An isoleucine on a strand of the target, a DUF4783 domain-containing protein from Sphingobacterium, lay where the heavy and light chains of an antibody Fv met. A serine-bearing loop and a helix completed the site. All structures and binding effects described here were computed, and none was measured.

Target sequence: MGKILYVLIFILSVFDPSNFREIDKMIGNALRNGDAKELSKFFTSSVKISIHRNVQIASKYQAELIVSEYLSENKLSEIKISRLNESQPNHLVVYNAKTHNKPIRILIKTVKLKESEFISEFRVE

Starting Fv: VH: QVQLVQSGAEVKKPGASVKVSCKASGYTFTDSAINWMRQAPGQGLEWMGWIDVEDEIPTYADKFQGRVTFTLDTSISTAYMELSRLRSDDTAVYYCARTDLGGIPLNLDYWGQGTLVTVSS VL: DVVMTQSPLSLPVTLGQPASISCRSSQSLVNYLGDNNLHWYLQKPGQSPQLLIYLASNRFSGVPDRFSGSGSGTDFTLKISRVEAEDVGVYYCMQTLQGPFTFGQGTKLEIK

The predicted pose of the binder on its target:
């Protein structure tokens, strides 16, 4: 029974030059659903939030409110994941999407803490 | 009753290091960040950085990056600031202050009493 | 870095009279939710700073109602409606929108 799972994982790895972590896929799903509460489960206790020119350091609770407001006003479609930097302890993943029929980019930086990955930066460009 | 109590005054020579402690009581320590500020004699306040108590991740102001280290001992609700390679212009009162991360505003709601660090040859 | 500029730097006031302190930031302190991330502190002689006003206009617990804050964006004001002897000290504004968090230079309030 493990053979089917290994084959699917291996096939996806072979045909996709970018290896995306489970957290990257979970973040993508939360973005597709506009689910800021689900995203907030991955926030560090303080997070850098950038909504275009609006930049701040936010508590986890503030970050959830900010992202919820943004996603409620800017529903995302056509999300495509890419990766800008793969060789560092911090990972930067780009979610290319559309809102209001215009392209946008959401950049998520993660850090590893105590064997778990957390979002340290959420940026909309 | 929220209280932050700091270690006593220190006299150091240039090139030495100093470690200041900040013991918290009266609240859930892990729901907070501990900020560090300094105030040179007759001067204003300068933010040095903070440490989030839950994830233990420090953030340092660029000016202090590479010279300052923030650490925690959560078993005794205590934060530490260590400043290395001291110079005479590091002479200041050093303060710790709490940010309640369970609330919405990031502010410095309760402060320690301050610790005078004197750096002289 | 966000630069915070206070005026005046020295403020002599007659007991019982109003006082007003200005704080300006080099960039807007409004976050995406519309909050002004500007706070006011008082450092009384020989004491550590104490929080007076947070998010531009909210009085911290135990702060007398003669203290009020106002303003938005880049321009902020702290007002004391009737100055009392216990109000003597140095007043600082501080921003927490972006790291590093930065303070104004301080305004020394004295009874003349």
């Amino acid at each position: 029974m493990g053979k089917i799972l290994y084959v699917l994982i291996f096939i996806l790895s072979v045909f996709d030059p970018s290896n995306f972590r489970e957290i990257d896929k979970m973040i993508g799903n939360a973005l597709r659903n506009g689910d800021a509460k689900e995203l907030s489960k991955f926030f560090t206790s303080s997070v850098k939030i950038s909504i275009h020119r609006n930049v701040q350091i936010a508590s986890k609770y503030q970050a959830e409110l900010i992202v919820s407001e943004y996603l409620s006003e800017n529903k995302l479609s056509e999300i495509k994941i890419s990766r800008l930097n793969e060789s560092q302890p911090n990972h930067l993943v780009v979610y290319n999407a559309k809102t209001h029929n215009k392209p946008i980019r959401i950049l998520i930086k993660t850090v590893k803490l105590k064997e778990s990955e957390f979002i340290s930066e959420f940026r909309v460009e | 009753q929220v209280q932050l109590v700091q270690s006593g005054a220190e006299v150091k020579k240039p090139g030495a290091s100093v470690k200041v402690s900040c013991k918290a009581s009266g609240y859930t320590f892990t729901d907070s960040a501990i900020n560090w500020m300094r105030q040179a004699p007759g001067q204003g306040l300068e933010w040095m950085g903070w440490i989030d108590v839950e994830d233990e991740i420090p953030t340092y102001a660029d000016k202090f990056q590479g010279r300052v280290t923030f650490t925690l001992d959560t078993s005794i609700s205590t934060a530490y600031m260590e400043l290395s390679r001291l110079r005479s212009d590091d002479t200041a009162v050093y303060y710790c202050a709490r940010t309640d991360l369970g609330g919405i505003p990031l502010n410095l709601d309760y402060w320690g009493q301050g610790t005078l660090v004197t750096v002289s040859s | 870095d966000v630069v915070m500029t206070q005026s005046p730097l020295s403020l002599p006031v007659t007991l019982g009279q109003p006082a007003s302190i200005s704080c300006r930031s080099s960039q807007s302190l409004v976050n995406y939710l519309g909050d002004n991330n500007l706070h006011w502190y008082l450092q009384k002689p020989g004491q550590s700073p104490q929080l007076l006003i947070y998010l531009a206009s909210n009085r911290f617990s135990g702060v007398p109602d003669r203290f009020s804050g106002s303003g938005s964006g880049t321009d902020f004001t702290l007002k004391i409606s009737r100055v009392e002897a216990e109000d003597v000290g140095v007043y600082y504004c501080m921003q927490t929108l972006q790291g590093p968090f930065t303070f104004g230079q301080g305004t020394k309030l004295e009874i003349k």

Residues are numbered sequentially along each chain, not by an antibody scheme. That isoleucine, target I57, touched heavy W50 and L106 and shared a backbone hydrogen bond with light L97. CDR-H2 faced the loop around target S45, while CDR-L1 reached from target Q56 to the helix. Each step mutated the best design so far, called the reference.

The first step was heavy I104L in CDR-H3, where the isoleucine's backbone hydrogen-bonded to target Q62. Predicted binding was about the same, so the reference stood. The leucine only grazed target S59 and Q62, suggesting that neither the bond nor the side chain's branching mattered much.

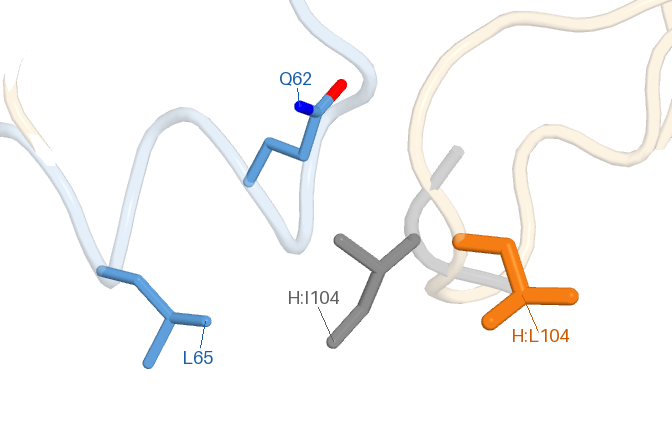
Heavy I104L beside target Q62 and L65, with the old side chain gray, the new one orange and target residues blue. In every panel, a dashed line is a polar contact in that particular model; the discussion ignores those that don't recur across predictions.

Light N31D altered a CDR-L1 asparagine that lay against target Q56 and hydrogen-bonded to it. Predicted binding was weaker, and the mutation was dropped. The aspartate made only glancing contact with target N54 and Q56, and the backbone of light Y32 switched its hydrogen bond from target N54 to Q56. A carboxylate is costly to strip of water, and here it probably found no partner to repay that cost.

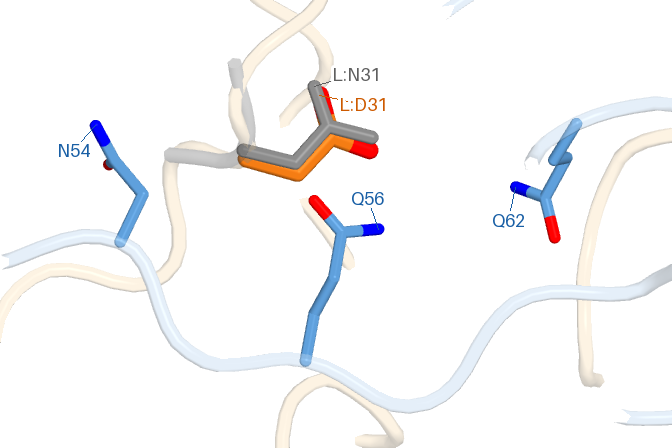
Light N31D beside target N54, Q56 and Q62.

Light N31T replaced the same partner of target Q56 with threonine. This gave stronger predicted binding and became the reference. The threonine rested against target Q56 without a hydrogen bond. Light Y32 lost its bond to target E73, but its backbone now bonded to target Q56 as well as N54. Since the aspartate variant had also gained that bond to Q56, threonine's advantage more likely lay in adding it while preserving the neighboring packing and backbone bond.

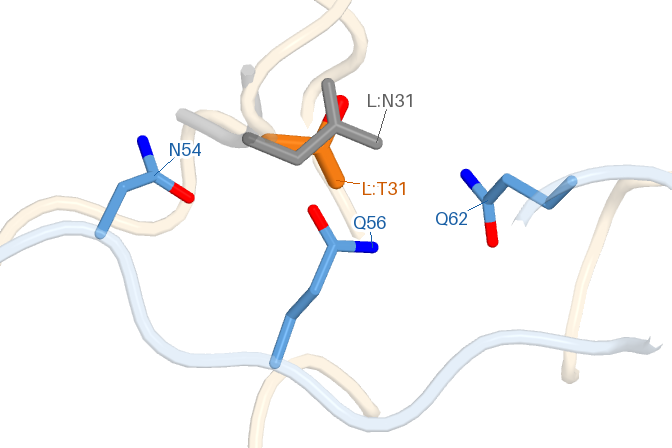
Light N31T beside target N54, Q56 and Q62.

Next, light Y32F removed the hydroxyl from a tyrosine that lay against target I51, I66, E69 and Y70. Predicted binding weakened, so tyrosine stayed. The phenylalanine kept target I51 and I66 but traded E69 and Y70 for I49, N54, V55 and Q56. Its backbone bond to target N54 disappeared, as did contacts of light L33 with target E69 and heavy L106 with target A58. The polar hydroxyl may have held the ring toward the helix, even without a steady hydrogen bond of its own.

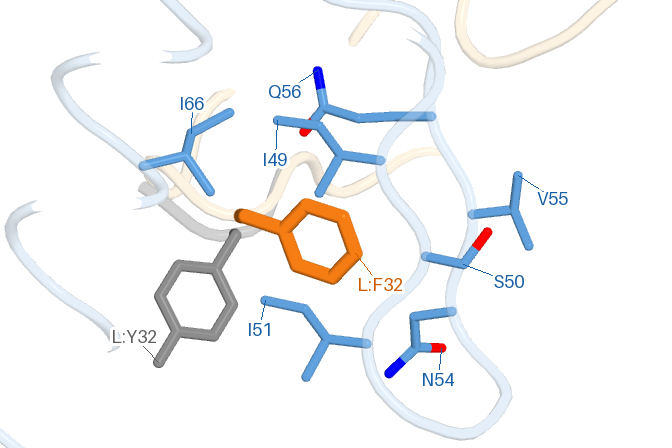
Light Y32F among target I49, I51, N54, V55, Q56 and I66.

Heavy D55Y put an aromatic ring in CDR-H2, where aspartate had touched target L113. There was little change in predicted binding, and the reference was kept. The tyrosine spread across target T44, S45, L113 and F118, but the wider contact evidently brought no net benefit.

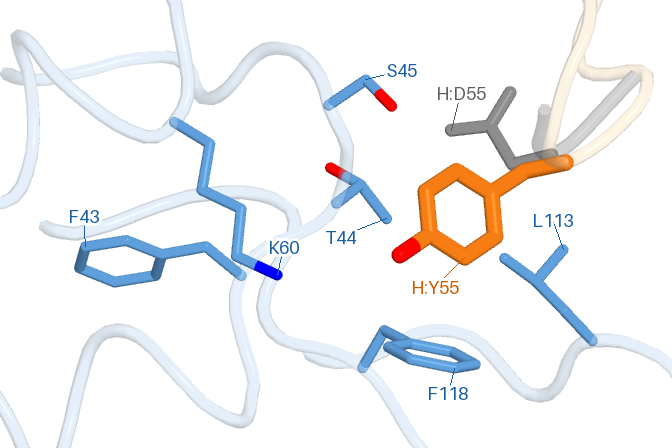
Heavy D55Y near target T44, S45, L113 and F118.

Heavy I57L moved the branch point of another side chain lying against target L113. Predicted binding strengthened, and the mutation was carried forward. Yet the leucine had no consistent target contact, and light Q98 lost a hydrogen bond to the backbone of target V55. The contacts did not explain the gain.

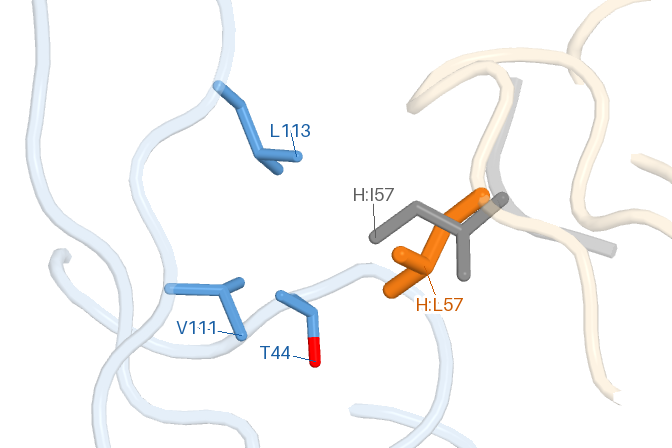
Heavy I57L near target T44, V111 and L113.

Light L97I+F101W changed CDR-L3. Light L97 had leaned on target Q56 and bonded backbone to backbone with target I57, which light F101 just brushed. Predicted binding was far weaker, and the pair was discarded. Both new residues reproduced the old contacts, although heavy D52 lost a hydrogen bond to the backbone of target S46. A beta-branched residue or a larger ring might have disturbed packing within the Fv, but the contacts hardly accounted for so large a loss, and neither mutation was tested alone.

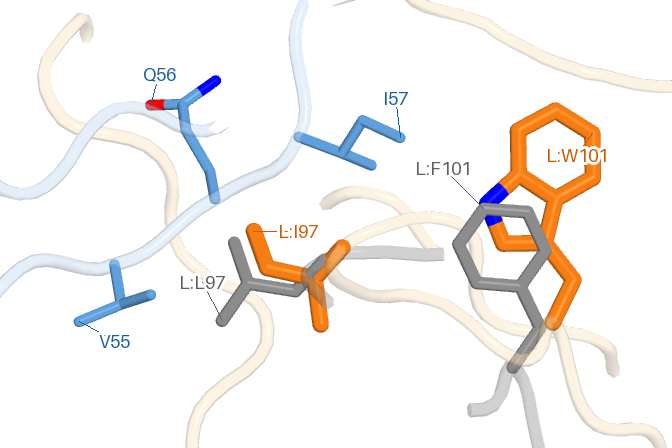
Light L97I+F101W beside target V55, Q56 and I57.

Heavy L106S substituted a small polar residue for the CDR-H3 leucine that covered target I57 and A58. The result was much weaker predicted binding, so leucine remained. The variant could not be placed reliably on the target, leaving no new contacts to interpret. Serine was probably too short and too polar to cover this nonpolar patch.

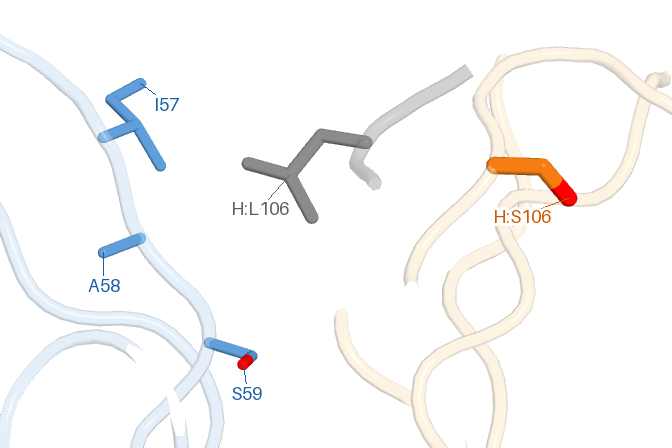
Heavy L106S laid onto the earlier design's pose, with target I57, A58 and S59.

Heavy L106D offered target I57 and A58 a charged side chain closer to leucine in shape. Predicted binding was again far weaker, and the reference stood. No dependable binding arrangement emerged here either. Together, the serine and aspartate results suggested that this position needed hydrophobic bulk.

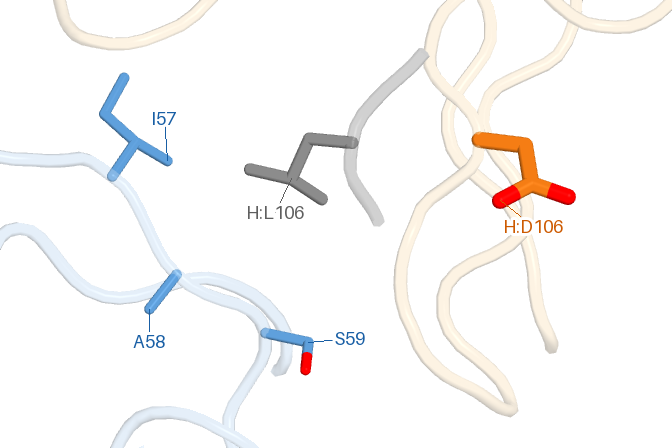
Heavy L106D laid onto the earlier design's pose, with target I57, A58 and S59.

The next step combined heavy I104L + light T31F. In the reference, the isoleucine lay against target Q62 and the threonine against target Q56. Predicted binding became much weaker, and neither mutation was kept. The position of the Fv on the target was uncertain. Because heavy I104L had been tolerated in the starting design, suspicion fell on a phenyl ring crowding the space beside target Q56, though light T31F was never isolated.

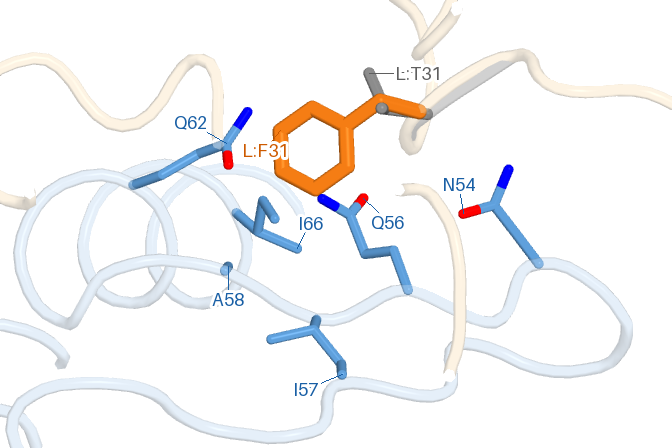
Light T31F laid onto the earlier design's pose, near target N54, Q56, Q62 and I66.

Heavy G102K + light G99F added side chains where glycines had only skimmed target Y61 and I57, respectively. Predicted binding was stronger, and both entered the reference. The lysine lay against target Y61 and the phenylalanine against target I57, which heavy W50 no longer touched. Lysine's methylene groups can rest on an aromatic ring, and phenylalanine suits an aliphatic surface, so either or both may have filled unused space.

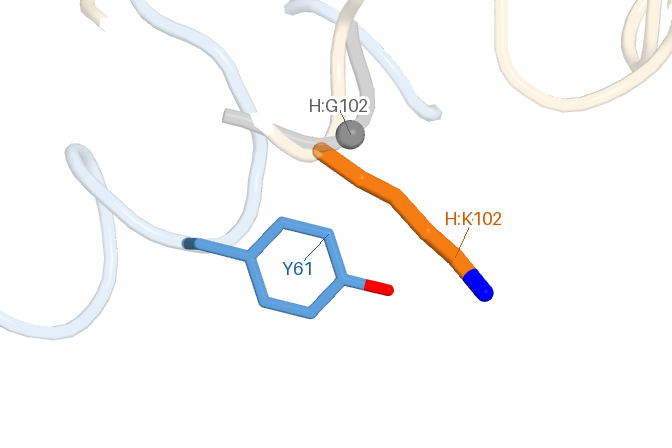
Heavy G102K beside target Y61.

Heavy P105S replaced a CDR-H3 proline that had no lasting contact with the target. Predicted binding hardly moved, and the reference was unchanged. The serine grazed target Q62, the backbone of heavy I104 bonded to that glutamine, and light F101 settled against target I57. Greater loop flexibility may have offset these additions.

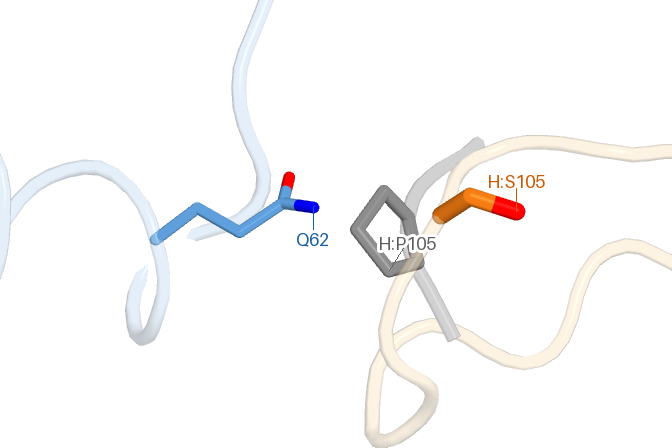
Heavy P105S beside target Q62.

Heavy D52N+N107A + light N37S followed. Of the old residues, only heavy D52 consistently engaged the target, hydrogen-bonding to the backbone of S46. Predicted binding stayed level, so the set was not adopted. The new asparagine bonded to target S45 and S46, while the alanine and serine made no stable contact. Heavy E54 gained a salt bridge with target K60, and heavy L57 reached target T44. Polar contacts at a surface compete with water, which may be why they yielded so little.

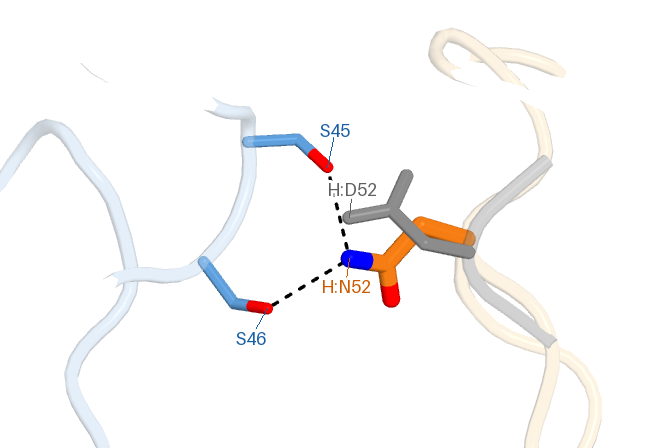
Heavy D52N beside target S45 and S46.

Heavy D52N + light D35S paired the same mutation at target S46 with replacement of a CDR-L1 aspartate that brushed target Q62. Predicted binding was essentially unchanged, and the reference held. The asparagine bonded to target S46, the serine had no regular partner, and heavy L106 regained target A58. Neither negative charge appeared essential.

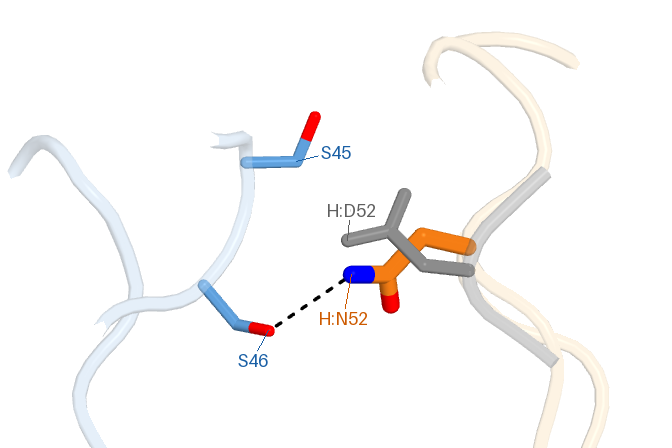
Heavy D52N with target S45 and S46.

Heavy D52P+I104P+P105S introduced a proline into CDR-H2 and shifted one within CDR-H3. Heavy D52 had bonded to the backbone of target S46, whereas heavy I104 and P105 lacked steady contacts in this reference. Predicted binding grew stronger, and the variant became the reference. Heavy P52 rested against target S45, heavy P104 grazed target Q62, and heavy S105 found no consistent partner. Heavy D55 gained contact with target S45, heavy L57 met target L113, and heavy E54 formed the salt bridge with target K60.

Proline restricts the backbone and may have steadied either loop in a useful shape. Heavy P105S alone had made no difference, and the salt bridge had appeared before without benefit, but the gain could not be assigned to any single mutation.

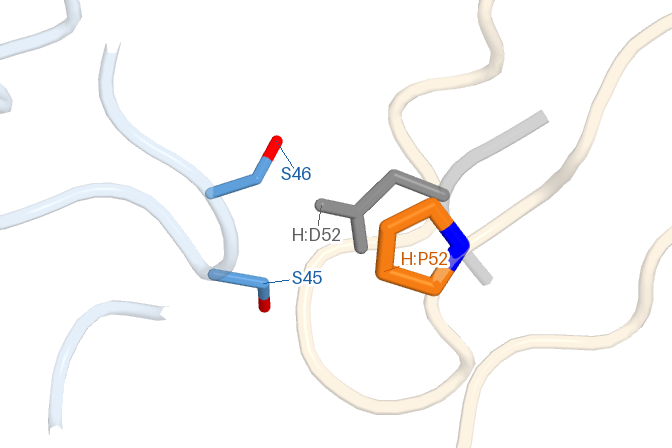
Heavy D52P beside target S45 and S46.

This design was the best overall, with far stronger predicted binding than the start and a confidently modelled interface. It carried heavy D52P+I57L+G102K+I104P+P105S and light N31T+G99F.

Final Fv: VH: QVQLVQSGAEVKKPGASVKVSCKASGYTFTDSAINWMRQAPGQGLEWMGWIPVEDELPTYADKFQGRVTFTLDTSISTAYMELSRLRSDDTAVYYCARTDLKGPSLNLDYWGQGTLVTVSS VL: DVVMTQSPLSLPVTLGQPASISCRSSQSLVTYLGDNNLHWYLQKPGQSPQLLIYLASNRFSGVPDRFSGSGSGTDFTLKISRVEAEDVGVYYCMQTLQFPFTFGQGTKLEIK

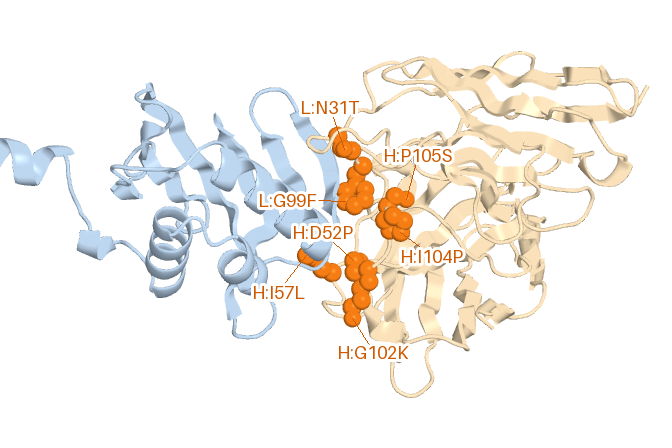
The final complex, with the target pale blue, the Fv pale orange and side chains that differ from the start as orange spheres.

For this target, the predictions favored hydrophobic cover over target I57, above all from leucine at heavy 106, alongside the backbone hydrogen bond from light L97. Phenylalanine at light 99 and lysine at heavy 102, facing target I57 and Y61, were favored as a pair. In CDR-L1, the preference was for compact, uncharged threonine at light 31 against target Q56, and for tyrosine at light 32, lying with light L33 against the helix.

Near target S45 and L113, the predictions favored leucine at heavy 57 and proline at heavy 52, the latter together with the shifted CDR-H3 proline, while extra contacts alone were no guarantee of improvement. They argued against small polar or acidic residues at heavy 106, aspartate and probably bulky rings at light 31, loss of the hydroxyl at light 32, and the combination light L97I+F101W.